# Reading an antibody interface on a Mor transcription activator domain

The surface this antibody Fv covers is a stretch of short helices and connecting loops near the C-terminus of its target, a Mor transcription activator domain-containing protein from Bacillota. The patch mixes lysines, acidic residues and tyrosines. All structures and binding outcomes here are predicted from models of the complex, not measured.

Target sequence: MPKSVSFAEIKPIIGEEAALRLIDKYADSQVYIPNKMPEFPNPETRNEYIRNLSYSGKSIQELAEQFDLSKGYIYKILAGKN

Starting Fv: VH: QVQLQQWGAGLLKPSETLSLTCAVYGGSDDAIFRSWIRQPPGKGLEWIGEIEESGRANYNPSLKSRVTISVDTSKNQFSLKLSSVTAADTAVYYCARVVPLDDTLAIVNWGQGTLVTVSS VL: DVVMTQSPLSLPVTPGEPASISCRSSQSVLNSEGSNLLDWYLQKPGQSPQLLIYLASNRFSGVPDRFSGSGSGTDFTLKISRVEAEDVGVYYCMQNKHSPDTFGQGTKVEIK

Structure prediction before any mutation:
């Protein structure tokens, strides 16, 4: 089961000022908290890197493992949609 | 309607090579992977491996030294070879097609199954 | 390998009553996109397996709405709201996040 955390648990980690900015900008939103800092600035940049790795010989299974994506999502990236 | 038909020898002696073929009928083949799964009599399902159209394969580590999956795109067929069989390889073997469904790939079409018995 | 553990392994039911099958994985099958890479199959007596549910909760085409899947991460449930005679067989969960793909041991549903 994916972990769910309350905002009360997040606030002491990031501090009051950052917490207020989160509410101001993203009220009533959900966010995925990754297990490490994202490697890429946006999905489009990641997807282009994935396409390049596929062109150089990486399999759908290898890419799915490397980027923690489903094989179906990798397939859609390689087919030019997403 | 896509259909899978499979065939191959059903009775083997220890140390022989299992060889099965699966043919795809009834439409264009949109499978992303072509897979083999087996089921020992009265037991559960075991994934053997899969192959992309490109020829890149991924095999169950428990079988990887003995298994080869091949594709023949001109005949719309794919095959399984499993070398050095023992009684532990007695099972019903299924070919299958893995196709896109939403954001995943799922095993949708299954062959009729072939019982392969390895004699003692 | 990711171990998929089903409970119960045998499930006798009376037609018209509900049935519930649990599947637990030894590692999370939830990916970074929030998708649970968990499918359910039914193998009716003498037949090949057939897909019922994909991505934990999506019914495959032609599957009756009495079948529903739920759960996330490591704990999943397949429910049949009213069991019919044609629902007998062995139900398998399968994860496809971690290589190799692995199946649960199966839950045999039969009429008592």
């Amino acid at each position: 089961m994916p972990k769910s955390v309350s905002f009360a648990e997040i606030k002491p980690i990031i501090g009051e000022e950052a917490a207020l900015r989160l509410i101001d900008k993203y009220a009533d939103s959900q966010v995925y908290i990754p297990n490490k800092m994202p490697e890429f600035p946006n999905p489009e940049t990641r997807n282009e890197y994935i396409r390049n790795l596929s062109y150089s010989g990486k399999s759908i299974q290898e890419l799915a493992e490397q980027f923690d994506l489903s094989k179906g999502y990798i397939y859609k990236i390689l087919a030019g949609k997403n | 309607q896509v259909q899978l038909q499979q065939w191959g020898a059903g009775l083997l002696k220890p140390s022989e090579t299992l060889s099965l073929t699966c043919a795809v009928y009834g439409g264009s083949d949109d499978a992303i992977f072509r897979s083999w799964i087996r089921q020992p009599p009265g037991k559960g399902l075991e994934w053997i491996g899969e192959i992309e159209e490109s020829g890149r394969a991924n095999y169950n580590p428990s079988l990887k030294s003995r298994v080869t999956i091949s594709v023949d795109t001109s005949k719309n067929q794919f095959s399984l070879k499993l070398s050095s069989v023992t009684a532990a390889d007695t099972a019903v073997y299924y070919c299958a097609r893995v196709v896109p469904l939403d954001d995943t790939l799922a095993i949708v079409n299954w062959g009729q199954g072939t019982l392969v018995t390895v004699s003692s | 390998d990711v171990v998929m553990t089903q409970s119960p392994l045998s499930l006798p039911v009376t037609p018209g009553e509900p049935a519930s099958i649990s599947c637990r994985s030894s590692q999370s099958v939830l990916n970074s996109e929030g998708s649970n890479l968990l499918d359910w199959y039914l193998q009716k007596p003498g037949q090949s397996p057939q897909l019922l549910i994909y991505l934990a909760s999506n019914r495959f085409s032609g599957v009756p709405d009495r079948f529903s899947g739920s759960g996330s991460g490591t704990d999943f449930t397949l429910k049949i709201s009213r069991v019919e005679a044609e629902d007998v067989g062995v139900y398998y969960c399968m994860q496809n996040k971690h290589s190799p793909d692995t199946f649960g041991q199966g839950t045999k549903v039969e009429i008592k």

Numbering runs sequentially along each chain, with no antibody scheme applied. Each step is compared with the template, meaning the best design so far.

## CDR-H2 and the light-chain loops

The first step, heavy-chain A57T, sends computed binding up and becomes the template. Neither alanine nor threonine holds a steady contact with the target. The β-branched side chain might stiffen CDR-H2, but the contacts offer no explanation.

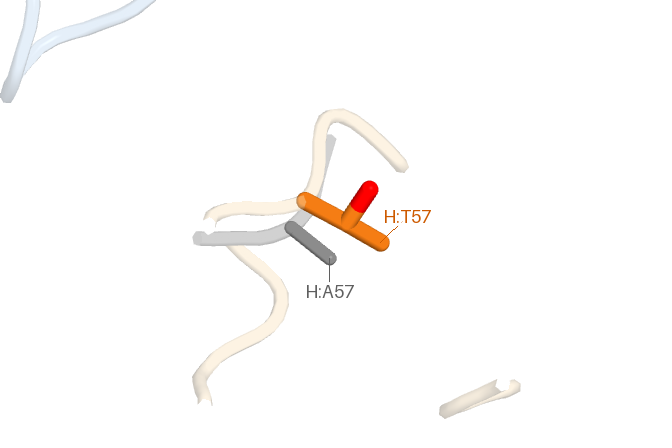
Heavy-chain A57T, with no target residue near enough to draw; close-ups show old side chains in gray, new ones in orange and target residues in blue. These views use one predicted model apiece and draw its polar contacts as dashes; the text counts only contacts that most of the models share.

With light-chain S35D/H98R, computed binding goes up, and both replacements are kept. Position 35 stays off the target, while Arg98 forms a salt bridge to target Glu65 where histidine had no steady contact. Heavy-chain Arg56 lets go of target Gly57. The new charge pair is an appealing explanation, but this step cannot separate the replacements.

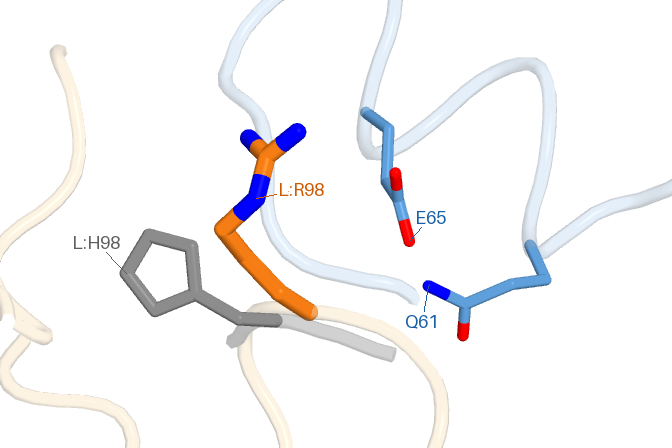
Light-chain H98R with target Gln61 and Glu65.

Heavy-chain R56H leaves computed binding about level, so arginine stays. Arginine hydrogen-bonds to the backbone of target Ser54 and lies against Lys58 and Ser59. The shorter histidine reaches only Ser59, and heavy-chain Asn58 loses target Gln61. Those contacts appear dispensable here.

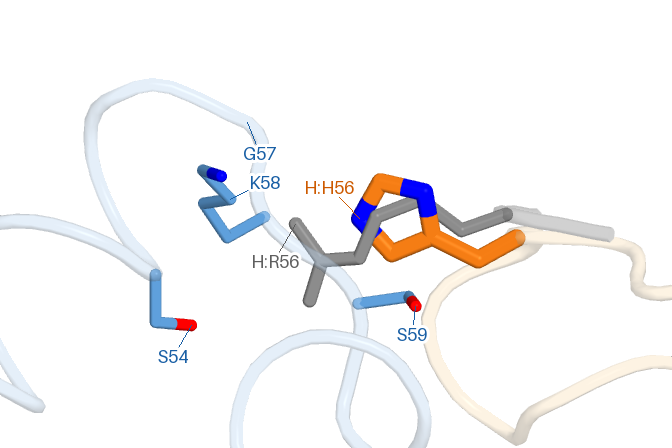
Heavy-chain R56H with target Ser54, Gly57, Lys58 and Ser59.

Combining heavy-chain E52R with light-chain S99P takes computed binding sharply down. No reliable pose emerges, so only the old contacts can guide us. Glu52 rests on target Ser59 and Ile60 and hydrogen-bonds to the Ile60 backbone, while Ser99 touches target Gln61 and bonds to Glu65 through its own backbone. Arginine reverses a charge and proline removes a backbone NH, so either could be responsible.

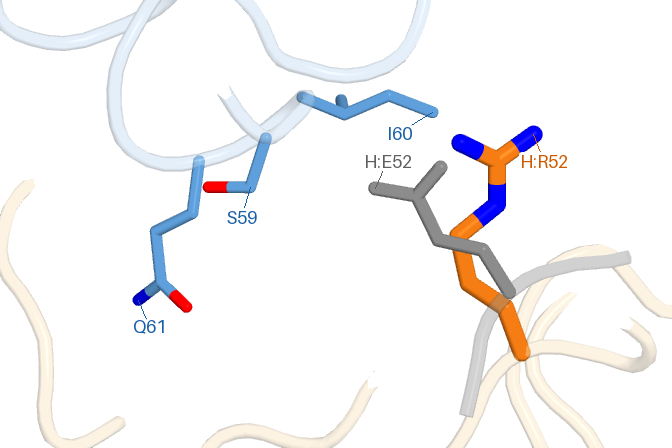
Heavy-chain E52R with target Ser59, Ile60 and Gln61.

Computed binding goes down with light-chain N31K. Asparagine sits against target Asp68, whereas lysine moves over to Leu69 and Ser70 and forms no salt bridge. Light-chain Glu33 gains a hydrogen bond to the target Ser70 backbone, but light-chain Arg98 loses Glu65 and heavy-chain Arg56 comes off Lys58. Leaving Asp68 may be part of the cost.

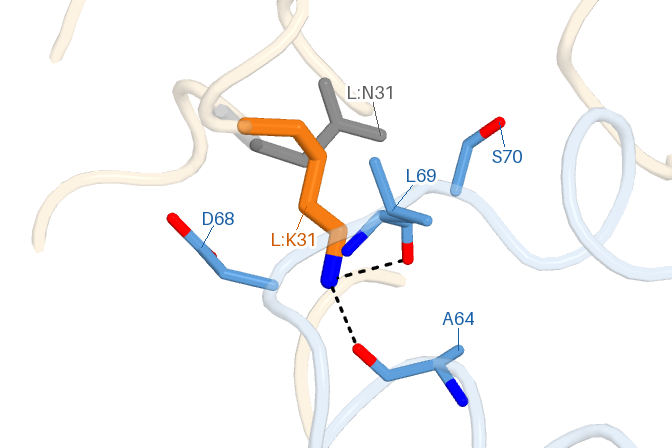
Light-chain N31K with target Ala64, Asp68, Leu69 and Ser70.

Light-chain R98I makes little difference to computed binding and is not kept. Isoleucine gives up the salt bridge and only grazes target Gln61 and Glu65. That argues against crediting the earlier S35D/H98R gain to the bridge alone.

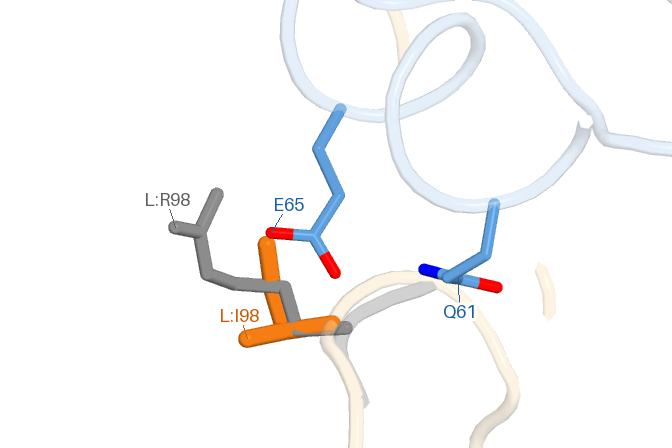
Light-chain R98I with target Gln61 and Glu65.

For light-chain E33I, computed binding holds steady and the template stands. Both side chains lie against target Leu69 and Tyr73, so this spot seems to need neither a charge nor a more hydrophobic partner.

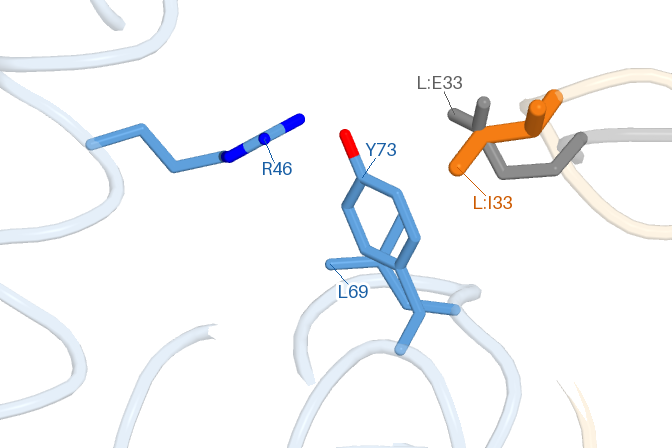
Light-chain E33I with target Arg46, Leu69 and Tyr73.

## Around target Lys76 and the acidic Glu65–Asp68 stretch

Heavy-chain D102S leaves computed binding essentially unchanged, and aspartate stays. The hydrogen bond to target Lys76 comes from the binder's backbone, which serine supplies equally well. The bridge from light-chain Arg98 to target Glu65 also disappears, with no evident penalty.

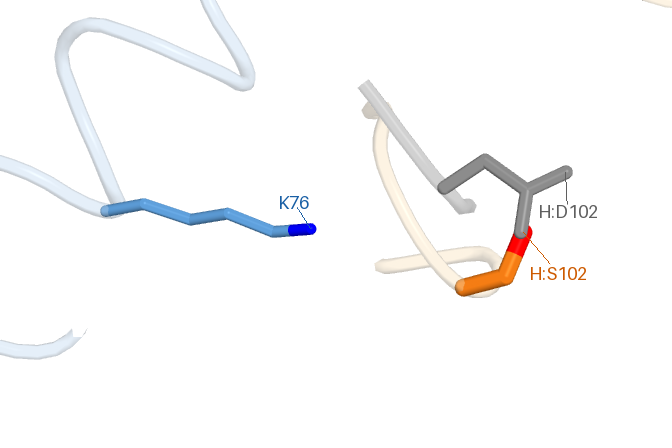
Heavy-chain D102S with target Lys76.

Light-chain N31H/R98D brings computed binding down. Like lysine before it, His31 trades target Asp68 for Leu69 and Ser70. Asp98 finds no steady partner and may be repelled by target Glu65, and heavy-chain Asp102 loses its bond to Lys76. Either replacement could account for the drop.

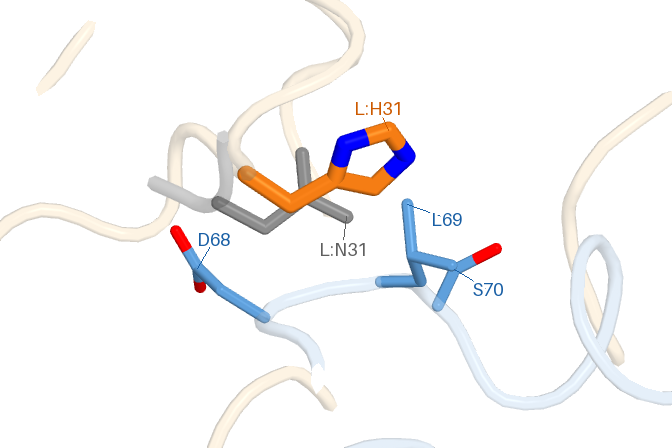
Light-chain N31H with target Asp68, Leu69 and Ser70.

After heavy-chain D102I/L105I, computed binding is about where it was, and neither is adopted. Ile105 covers target Lys71 and Gly72 just as leucine does. Ile102 only brushes Lys76, and heavy-chain Asp103 loses its backbone bond to target Ser70. This part of CDR-H3 appears fairly forgiving.

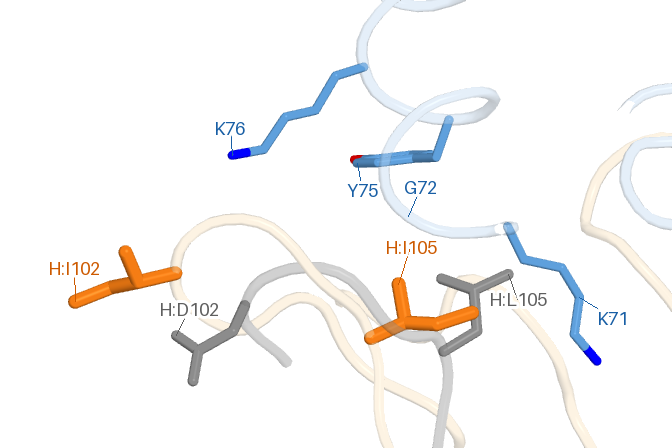
Heavy-chain D102I/L105I with target Lys71, Gly72, Tyr75 and Lys76.

Computed binding falls with light-chain K97R/S99L, even though the local contacts survive. Arg97 still pairs with target Asp68, and Leu99 keeps both the Gln61 contact and the backbone bond to Glu65. Elsewhere, salt bridges break between heavy-chain Glu50 and target Lys71 and between light-chain Arg98 and target Glu65. The extra bulk may be displacing neighbors.

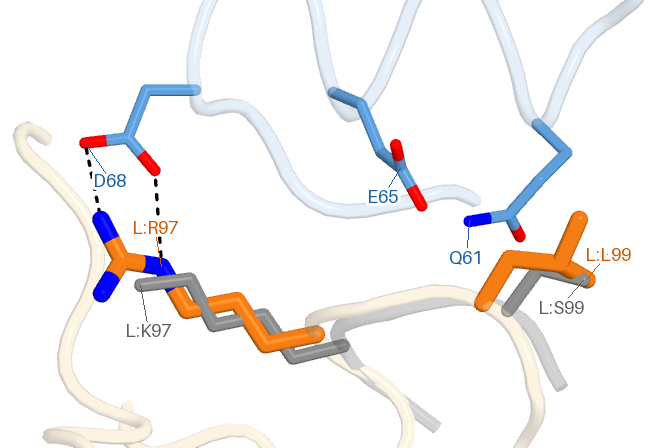
Light-chain K97R/S99L with target Gln61, Glu65 and Asp68.

## Target Ser70, Gln61 and the Lys71–Lys76 helix

Light-chain D35F/L37R sends computed binding far down, and the complex can no longer be modeled with confidence. In the template, Leu37 rests on target Ser70 and Asp35 has no steady contact. Arginine would bring bulk and positive charge near target Lys71, while phenylalanine might disturb CDR-L1. Without a pose, both remain guesses.

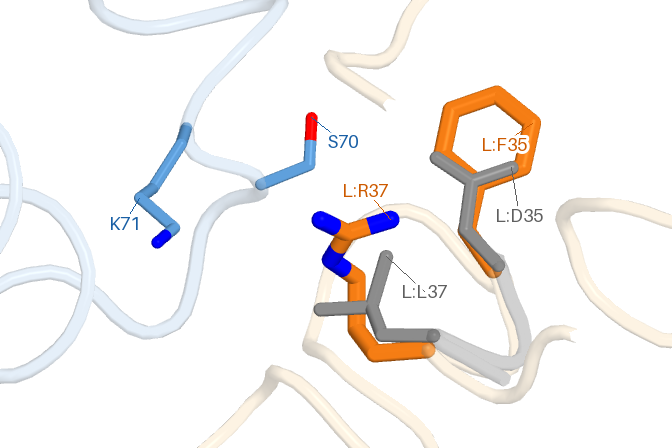
Light-chain D35F/L37R with target Ser70 and Lys71.

With heavy-chain N58Y, computed binding goes down. Tyrosine keeps asparagine's contact with target Gln61 and extends to Glu62. Heavy-chain Arg56 picks up target Gly57, while light-chain Arg98 loses Glu65, a loss tolerated earlier. The contacts give no clear cause, but covering more surface does not pay here.

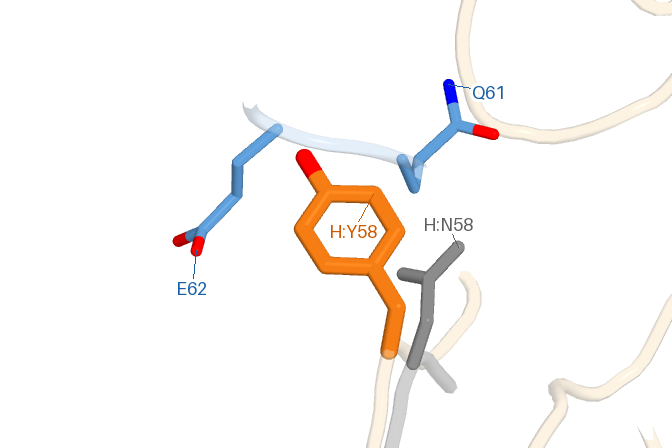
Heavy-chain N58Y with target Gln61 and Glu62.

Heavy-chain V98S together with light-chain E33N raises computed binding, giving a new template. Heavy-chain position 98 has no steady target contact before or after. Where glutamate leaned on target Leu69 and Tyr73, Asn33 only skims these and Asp68, and heavy-chain Arg56 gains contact with target Gly57. Removing a negative charge near Asp68 is not a sufficient explanation, since E33I did that to no effect. An indirect change in loop shape is possible.

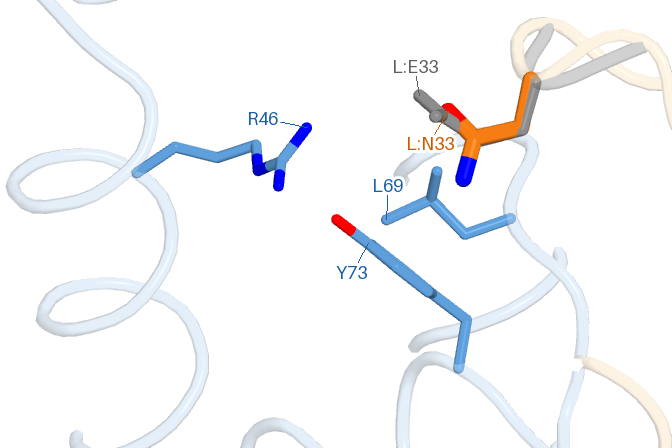
Light-chain E33N with target Arg46, Leu69 and Tyr73.

Computed binding drops steeply for heavy-chain I32L with light-chain L37V. Leu32 loses isoleucine's contact with target Tyr75, and the shorter Val37 hardly reaches Ser70. The pose shifts: heavy-chain Phe33 leaves target Lys71 and Arg56 loses its bond to the Lys58 backbone. New contacts from heavy-chain Glu52 to target Gln61 and Asp103 to Tyr73 do not compensate. Both replacements preserve hydrophobicity, which suggests that shape matters at one or both sites.

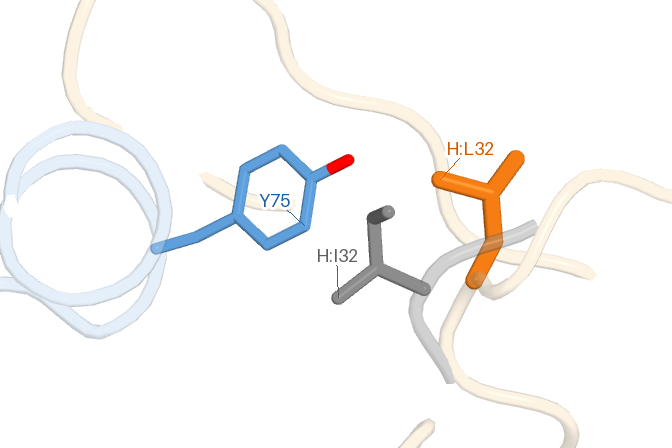
Heavy-chain I32L with target Tyr75, the old binder laid onto the new pose.

Heavy-chain I32E paired with light-chain L37Q takes computed binding down. Glu32 also fails to hold target Tyr75, but Gln37 still reaches Ser70. Heavy-chain Glu52 and Asp103 again pick up target Gln61 and Tyr73, light-chain Asn33 settles on Leu69, and heavy-chain Arg56 releases Ser54 and Lys58. Losing Tyr75 is common to both steps, and keeping Ser70 may be why this drop is smaller.

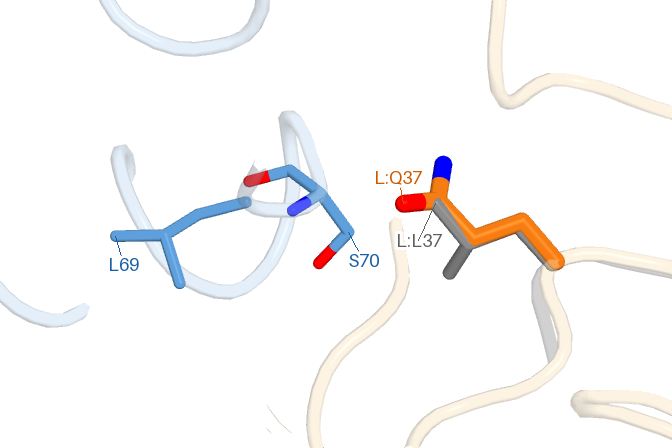
Light-chain L37Q with target Leu69 and Ser70, the old binder laid onto the new pose.

Light-chain N31I leaves computed binding roughly flat, so asparagine remains. Isoleucine reaches target Leu69 and Ser70 but, unlike lysine and histidine, also stays on Asp68, which may be why it is tolerated. Heavy-chain Pro100 loses its contact with target Tyr75.

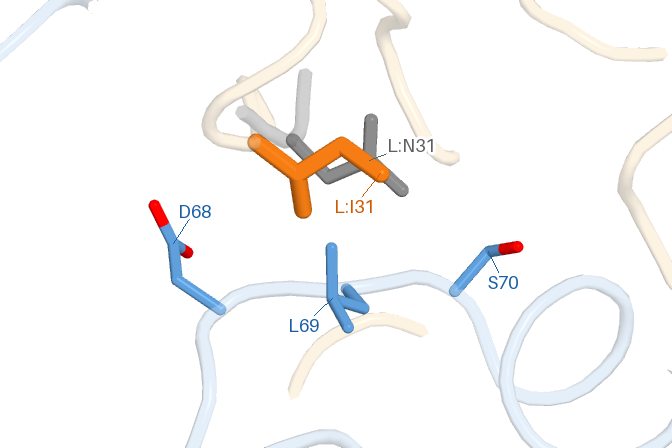
Light-chain N31I with target Asp68, Leu69 and Ser70.

With heavy-chain P100L and light-chain D101Y, computed binding goes up, and both are kept. Proline touched only target Tyr75, while leucine spreads across Gly72, Tyr75 and Lys76. Tyr101 exchanges aspartate's salt bridge to target Lys71 for a hydrogen bond plus packing, and heavy-chain Glu50 still supplies a counter-charge. Heavy-chain Asp103 adds a backbone-to-backbone bond with target Tyr73. Fuller coverage of this helix is a plausible cause, though neither replacement is tested alone.

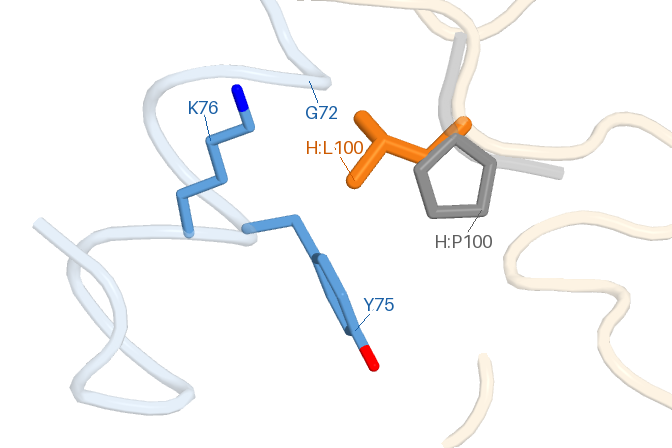
Heavy-chain P100L with target Gly72, Tyr75 and Lys76.

## The whole interface

The best design carries heavy-chain A57T/V98S/P100L and light-chain E33N/S35D/H98R/D101Y. Its computed binding is far above that of the starting Fv, and its modeled interface is moderately confident.

Best design: VH: QVQLQQWGAGLLKPSETLSLTCAVYGGSDDAIFRSWIRQPPGKGLEWIGEIEESGRTNYNPSLKSRVTISVDTSKNQFSLKLSSVTAADTAVYYCARSVLLDDTLAIVNWGQGTLVTVSS VL: DVVMTQSPLSLPVTPGEPASISCRSSQSVLNSNGDNLLDWYLQKPGQSPQLLIYLASNRFSGVPDRFSGSGSGTDFTLKISRVEAEDVGVYYCMQNKRSPYTFGQGTKVEIK

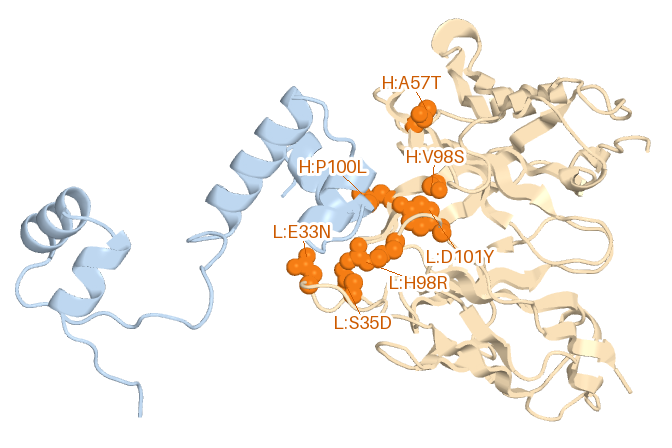
The final complex, with the target pale blue, the binder pale orange and side chains that differ from the start as orange spheres.

The predictions favor close, mostly nonpolar coverage of the target's Lys71–Lys76 helix. Heavy-chain Ile32 and Leu100 meet Tyr75, Phe33 meets Ile60 and Lys71, and leucine or isoleucine at 105 meets Lys71 and Gly72. Target Lys71 is well served by acidic heavy-chain Glu50 plus aromatic light-chain Tyr101, and target Lys76 pairs with heavy-chain Asp103, which is never varied.

Along the adjoining loop and helix, the models favor light-chain Lys97 and Ser32 at target Asp68, a residue at light-chain 31 that stays on Asp68, and light-chain Leu37 on Ser70. They also favor keeping heavy-chain Glu52 at the Ile60 backbone, with small polar side chains at heavy-chain 58 and light-chain 99 beside Gln61. Heavy-chain 56 and 102 and light-chain 33 and 98 allow some latitude.

The predictions argue against lysine at light-chain 31, tyrosine at heavy-chain 58, and combinations that pull heavy-chain 32 off Tyr75 or alter light-chain 37 or 99. In those combinations, the individual culprit remains unresolved.